Editing a minibinder against a bulb-type lectin domain-containing protein

The target is a bulb-type lectin domain-containing protein from Epidendroideae.

Target sequence: MASFFSSSSSATILLLLTLGLTTSYLSTLAAANNRLNTGESLHAFESLSYGQYVLLLRKHCLLFFENGNTEIWKVEGEGLFCTLTMQSDGNLVMHEGTDPNGKVVWASNTYQPNPTNDYYLLVTNQVAIYDGQNNAIWVNGNKVVR

Starting binder: DELRRRIRELLNEISKKIRREPELKSEEMIELLFEVAEVIEKSEDKEDAFRLARAFLRYVRGEEGGEEDFRRVYEEVRRRV

Predicted complex (target, then binder):
Amino acid sequence: MASFFSSSSSATILLLLTLGLTTSYLSTLAAANNRLNTGESLHAFESLSYGQYVLLLRKHCLLFFENGNTEIWKVEGEGLFCTLTMQSDGNLVMHEGTDPNGKVVWASNTYQPNPTNDYYLLVTNQVAIYDGQNNAIWVNGNKVVR
Amino acid sequence: DELRRRIRELLNEISKKIRREPELKSEEMIELLFEVAEVIEKSEDKEDAFRLARAFLRYVRGEEGGEEDFRRVYEEVRRRV
């Protein structure tokens, strides 16, 4: 009957091996902690970062993009706190509250007429929205004009 | 620089834990997160900010003695802000 706990010990060893793989995966996620995929949200006091470049959602619906201590771009919304969501229609929307269905406080206004549901927000030396073919459609507050 | 990055990572972890767990997700806990995050943001001493973020994470994880340690660290850091 100790085999169940030996199986637990084997699962612990397997977990440690997958933690080795997960450590590599978590390192990838730490590097990818600069991206917001379609359907994902950034909540109040959360951030995306790439080196010293940080997109931070602060109290009172204040969205800041900065390099170290140098502000690059910001949104000053109204409300106690907001949720920022990368939507399937290509629009990046900040809603009041904890859910992505509240009152709209701000939007990038990057609706796509034929959405592909694979847009992403990426933080590098700029904050940008890309389509599924990796074309930028919005950079640092401005739509990309073709 | 490195310390500020670690503080942001701690705040991301704290936020995810509070929002993911129904027992923690409450208006009171979100308000506390806001209060703590504001004190961290205002703190010019980033070692203080780091101590506070770590103490808060231990508290939200339910670690033994975490609530008392968190309250003590919070008052110490807030008083210096």

All structures and binding effects here are computed predictions that only experiments could confirm.

1. The binder's Asn12, in helix 1, hydrogen-bonds to the backbone of target Ser47. Is there any binding benefit from N12L? None; it is a large predicted liability. The variant has no reliable placement on the target, plausibly because leucine's hydrocarbon side chain cannot supply that bond.

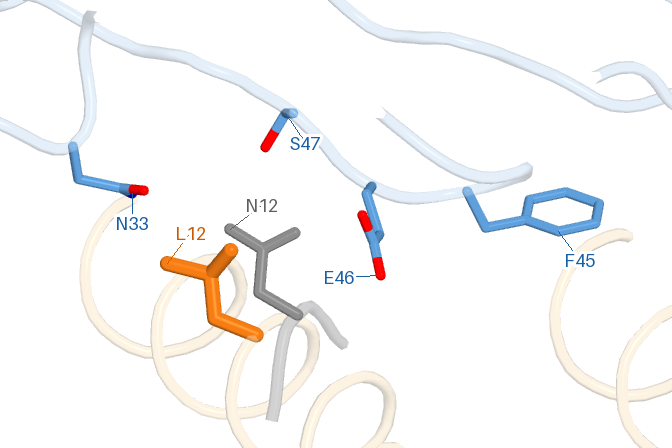
N12L, with the old side chain gray, the new one orange, and target Phe45, Glu46 and Ser47 blue. Throughout, dashed lines are the polar contacts of just the one model drawn; a bond that most other predictions lack is treated as absent in the text.

2. Back in the starting design, how does N12D, at that same contact with target Ser47, change affinity? It probably lowers it. The placement is again uncertain. Aspartate matches asparagine's size, but it cannot donate a side-chain hydrogen bond, and target Glu46 may repel its charge.

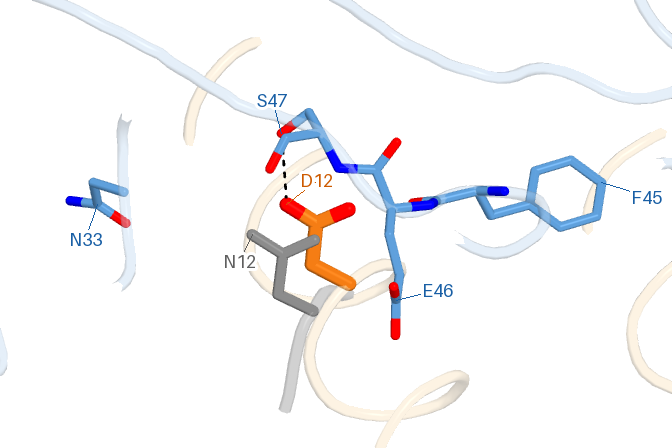
N12D beside target Glu46 and Ser47.

3. Further along helix 1, binder Arg19 rests against target His43. True or false: R19Y changes binding very little? False; predicted binding improves greatly, and this becomes the running best. Tyr19 touches target His43 and Thr98, suggesting that a flat ring suits this patch. Binder Ser15 and Arg20 gain hydrogen bonds to the target backbone at Ala44 and Ser41, respectively, and binder Lys16 meets target Glu46, although binder Glu41 loses its salt bridge to target Arg58.

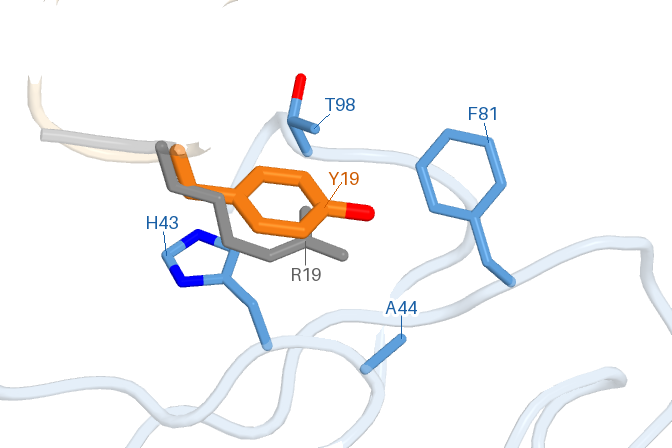
R19Y beside target His43, Phe81 and Thr98.

4. Binder Leu11, in helix 1, only grazes target Phe45. Does L11Y undermine what the running best does well? Yes, severely, by prediction. Tyr11 makes fuller contact with that phenylalanine, but the binder shifts and its Phe34 leaves target Lys59. Making room for the ring may spoil the fit elsewhere.

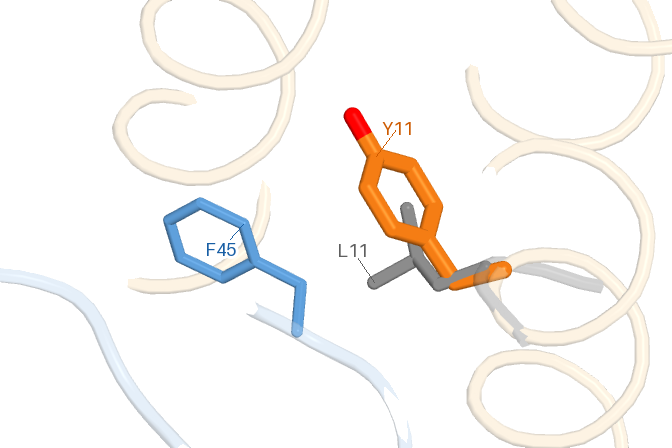
L11Y beside target Phe45.

5. Lys25, in a binder loop, touches target Thr98, while Phe34 in binder helix 2 nestles against target Ala44, Phe45, Lys59 and Phe81. May I ask whether K25Y with F34Y loosens the hold? Yes, the predicted hold is much weaker. Those contacts persist, and Tyr25 even hydrogen-bonds to target Thr98, so the contacts do not explain it. Burying a hydroxyl at position 34 could be costly, but neither edit is tested alone.

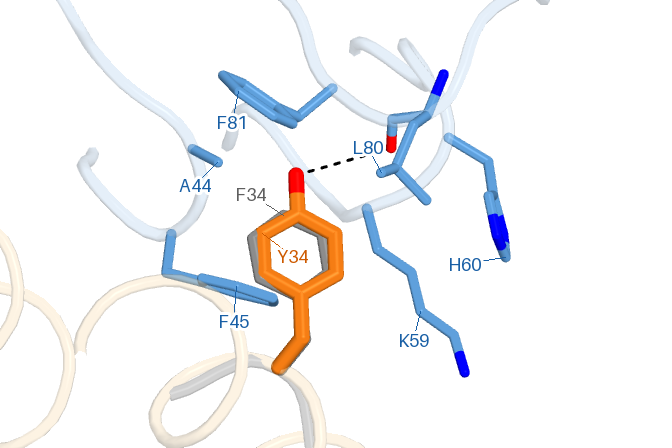
F34Y among target Ala44, Phe45, Lys59 and Phe81.

6. In binder helix 1, Leu11 brushes target Phe45 and Lys16 lies against target Glu46. Does binding benefit from L11I with K16Q? No, the pair is a major predicted liability. Both new residues keep those contacts, but binder Ser15 loses its bond to target Ala44, and binder Tyr19 leaves target Thr98. Removing a positive charge beside glutamate, or putting a beta-branched residue in the helix, could be responsible.

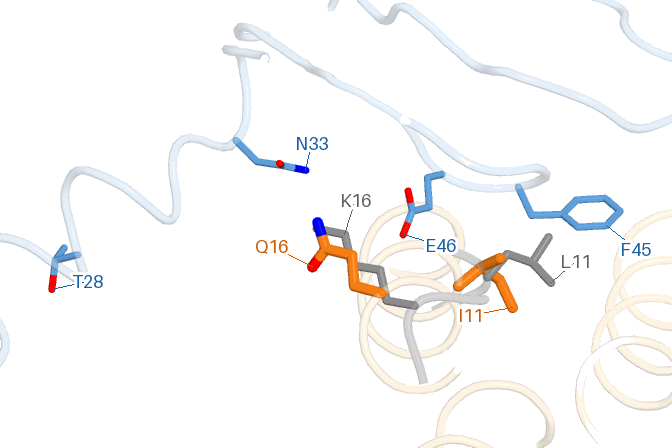
L11I and K16Q near target Phe45 and Glu46.

7. Binder Tyr19 lies against target His43 and Thr98. What does Y19L do to affinity? It probably lowers it sharply. No dependable bound arrangement emerges. Hydrophobicity alone seems insufficient here, perhaps because leucine lacks the ring's reach and broad face.

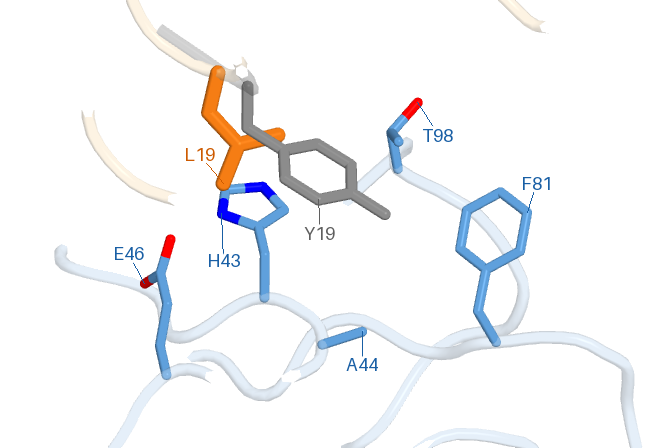
Y19L beside target His43, Phe81 and Thr98.

8. Binder Glu38, in helix 2, forms a salt bridge with target Lys59. True or false: E38D makes little difference to binding? False; modelled binding improves, and E38D joins R19Y in the running best. Asp38 keeps the bridge, and binder Asn12 now touches target Glu46. The shorter acid may let the surfaces settle together more comfortably.

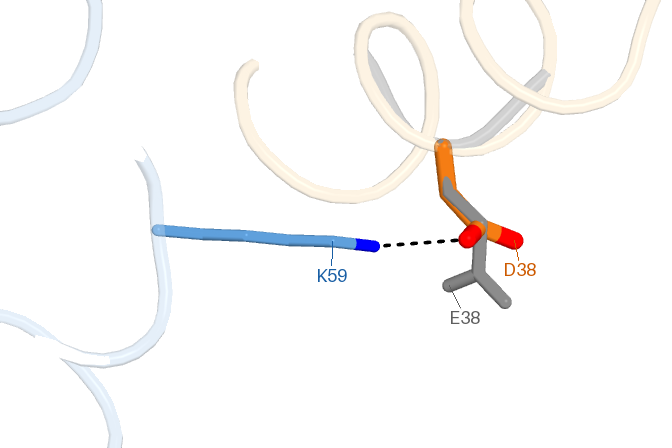
E38D beside target Lys59.

9. Binder Asn12 now contacts both Glu46 and the Ser47 backbone on the target. Does N12Y undercut the running best? Yes, predicted binding suffers badly. The variant cannot be placed with confidence. Tyrosine can form hydrogen bonds, but its bulky ring probably carries the hydroxyl too far out to replace the compact amide.

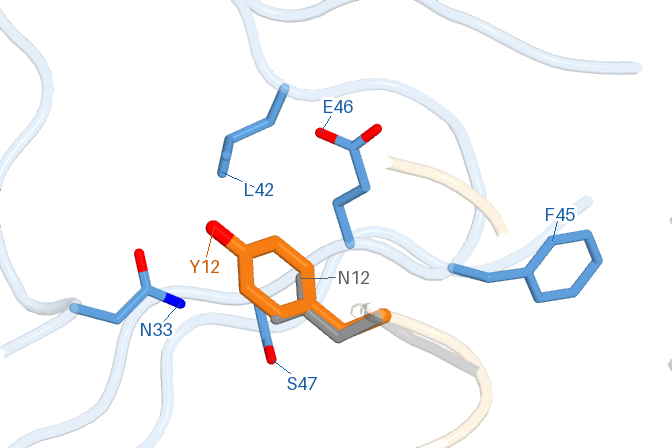
N12Y near target Phe45, Glu46 and Ser47.

10. Binder Ser15 sits against target Glu46, hydrogen-bonding to it and to the target's Ala44 backbone, while Arg61 in binder helix 3 has no lasting target contact. If I may ask, does S15N with R61G weaken the grip? Yes, the expected grip is far weaker, and no convincing placement is found. Asparagine may crowd serine's spot, or glycine may destabilize helix 3; this step cannot separate the two.

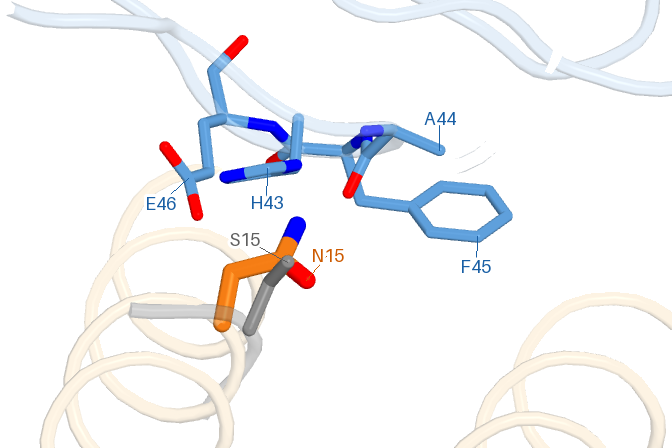
S15N beside target Ala44 and Glu46.

11. Binder Arg4, early in helix 1, hydrogen-bonds to target Asn69, whereas the binder's loop residue Glu63 has no regular target partner. Is anything gained from R4P with E63D? No, they are a predicted liability. Neither new residue steadily touches the target, and the binder shifts. Proline removes the bond and may disturb the helix, though its effect is not isolated.

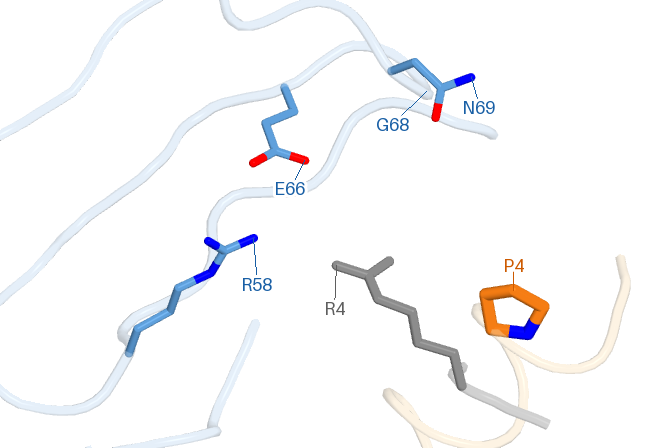
R4P near target Glu66 and Asn69.

12. In binder helix 1, Lys17 makes no consistent target contact, while Tyr19 meets target His43 and Thr98. How does K17R with Y19F change affinity? It probably raises it, and both edits enter the running best. The binder repositions, with Phe19 keeping those partners and adding target Phe81, while Arg17 remains unengaged. Dropping the hydroxyl may suit this aromatic neighbourhood, but the credit belongs to the pair.

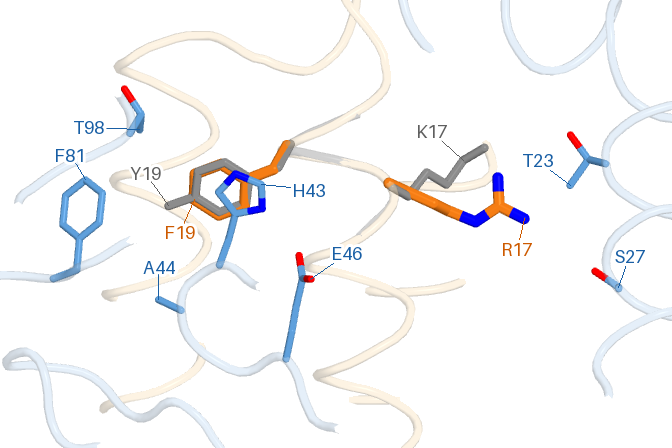
Y19F and K17R, shown with target His43, Phe81 and Thr98.

13. Binder Arg8, in helix 1, lies across target strand residues Val54 and Leu56. True or false: R8L leaves binding much as it is? False; predicted binding deteriorates. Leu8 keeps both contacts, but the binder moves. Its Arg4 gains a salt bridge to target Glu66, its Glu41 switches from target Lys59 to Arg58, and its Ser15 meets target Phe45 but loses the hydrogen bond to target Glu46. Arginine's longer, charged side chain may support a better overall alignment.

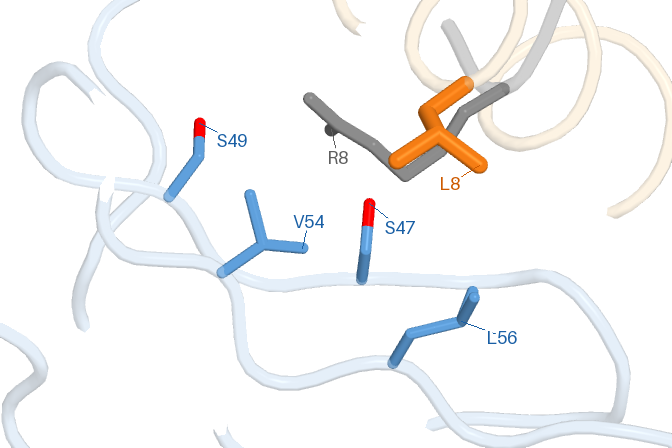
R8L beside target Val54 and Leu56.

14. Neither Leu32 in binder helix 2 nor Gly62 in a binder loop steadily touches the target. Does L32F with G62F undermine the running best? Yes, heavily, according to the prediction. Neither ring engages the target, and binder Glu41 loses its bridge to target Lys59. Either edit might act indirectly, by straining the binder's own fold.

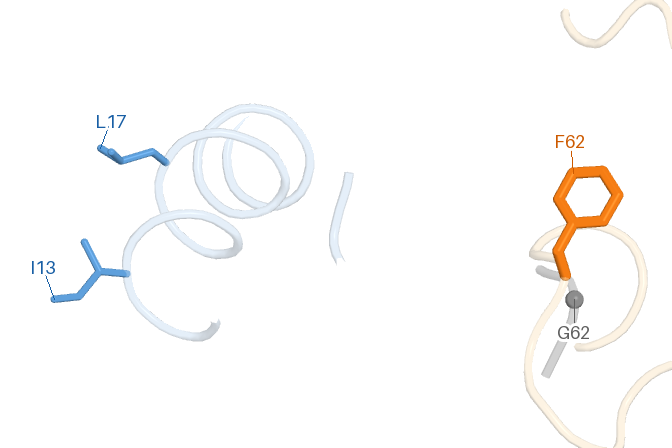
G62F, shown with target Ile13 and Leu17.

15. Binder Asn12 still meets target Glu46 and the Ser47 backbone, while Tyr74 in binder helix 4 has no stable target contact. Might I ask whether N12S with Y74F reduces the hold? Yes, the computed hold weakens. Ser12 preserves both interactions, but the binder shifts and its Ser15 loses both its bond to and packing against target Glu46. Serine's shorter reach may tug the helix out of line, although Y74F could contribute.

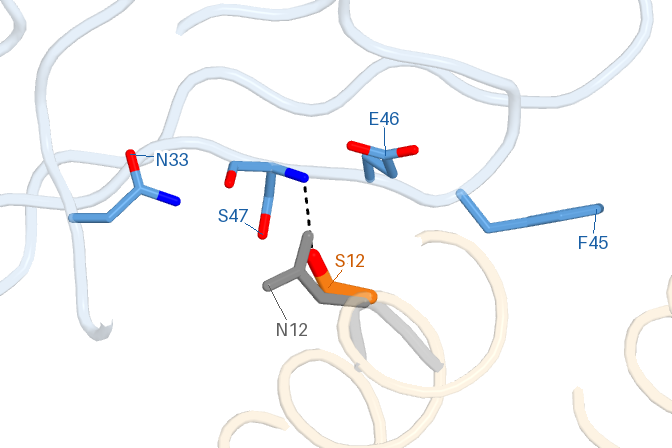
N12S beside target Glu46 and Ser47.

16. Binder Phe19 touches target His43, Phe81 and Thr98, while Tyr59 in binder helix 3 lacks a steady target partner. Is there any benefit from F19I with Y59F? None; the predicted cost is large. The bound arrangement becomes uncertain. Losing the ring at position 19 is the likelier cause, given Y19L, but Y59F cannot be excluded.

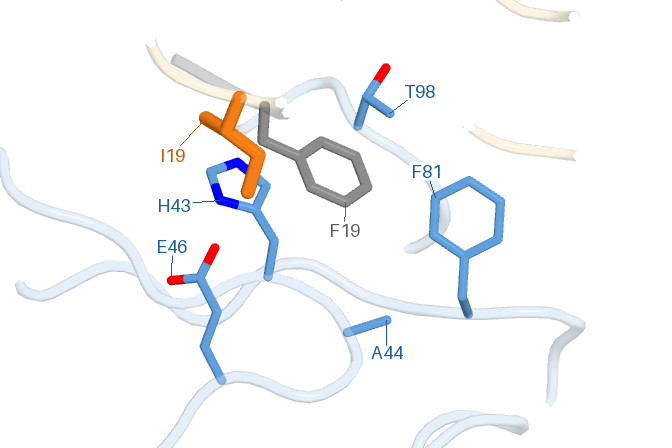
F19I beside target His43, Phe81 and Thr98.

The best design overall comes from step 12. It carries K17R, R19F and E38D relative to the start, and is predicted to bind far better, with a confidently modelled interface.

Final binder: DELRRRIRELLNEISKRIFREPELKSEEMIELLFEVADVIEKSEDKEDAFRLARAFLRYVRGEEGGEEDFRRVYEEVRRRV

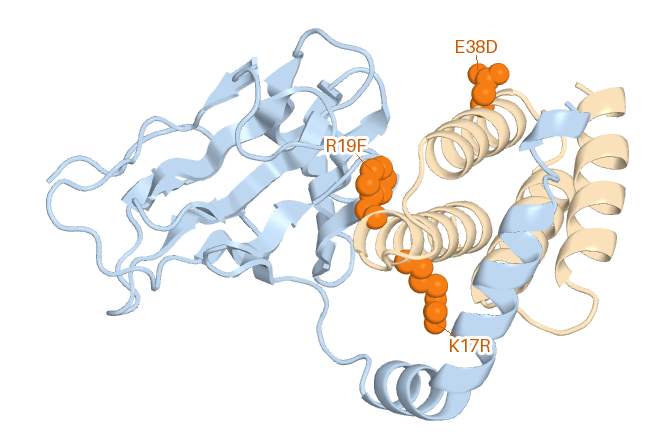
The final complex, with the target pale blue, the binder pale orange, and side chains that differ from the start as orange spheres.

What, then, does this target want? On binder helix 1, the predictions favor an aromatic ring at position 19, with phenylalanine meeting target His43, Phe81 and Thr98. They favor keeping compact, polar Asn12 and Ser15 for hydrogen bonds along target Ala44 to Ser47, and Arg8 over target Val54 and Leu56. The binder's positive Lys16 and Arg20 complement target Glu46.

On binder helix 2, the favored design sets hydrophobic Ile30, Leu33, Phe34 and Ala37 against the patch formed by target Phe45 and Phe81. Its Asp38 and Glu41 pair with target Lys59, with the shorter acid preferred at 38. The predictions discourage replacing binder Asn12, using a branched aliphatic residue at 19, or putting tyrosine at 11. They also caution against judging an edit by an added contact, since a local gain can accompany a poorer overall fit.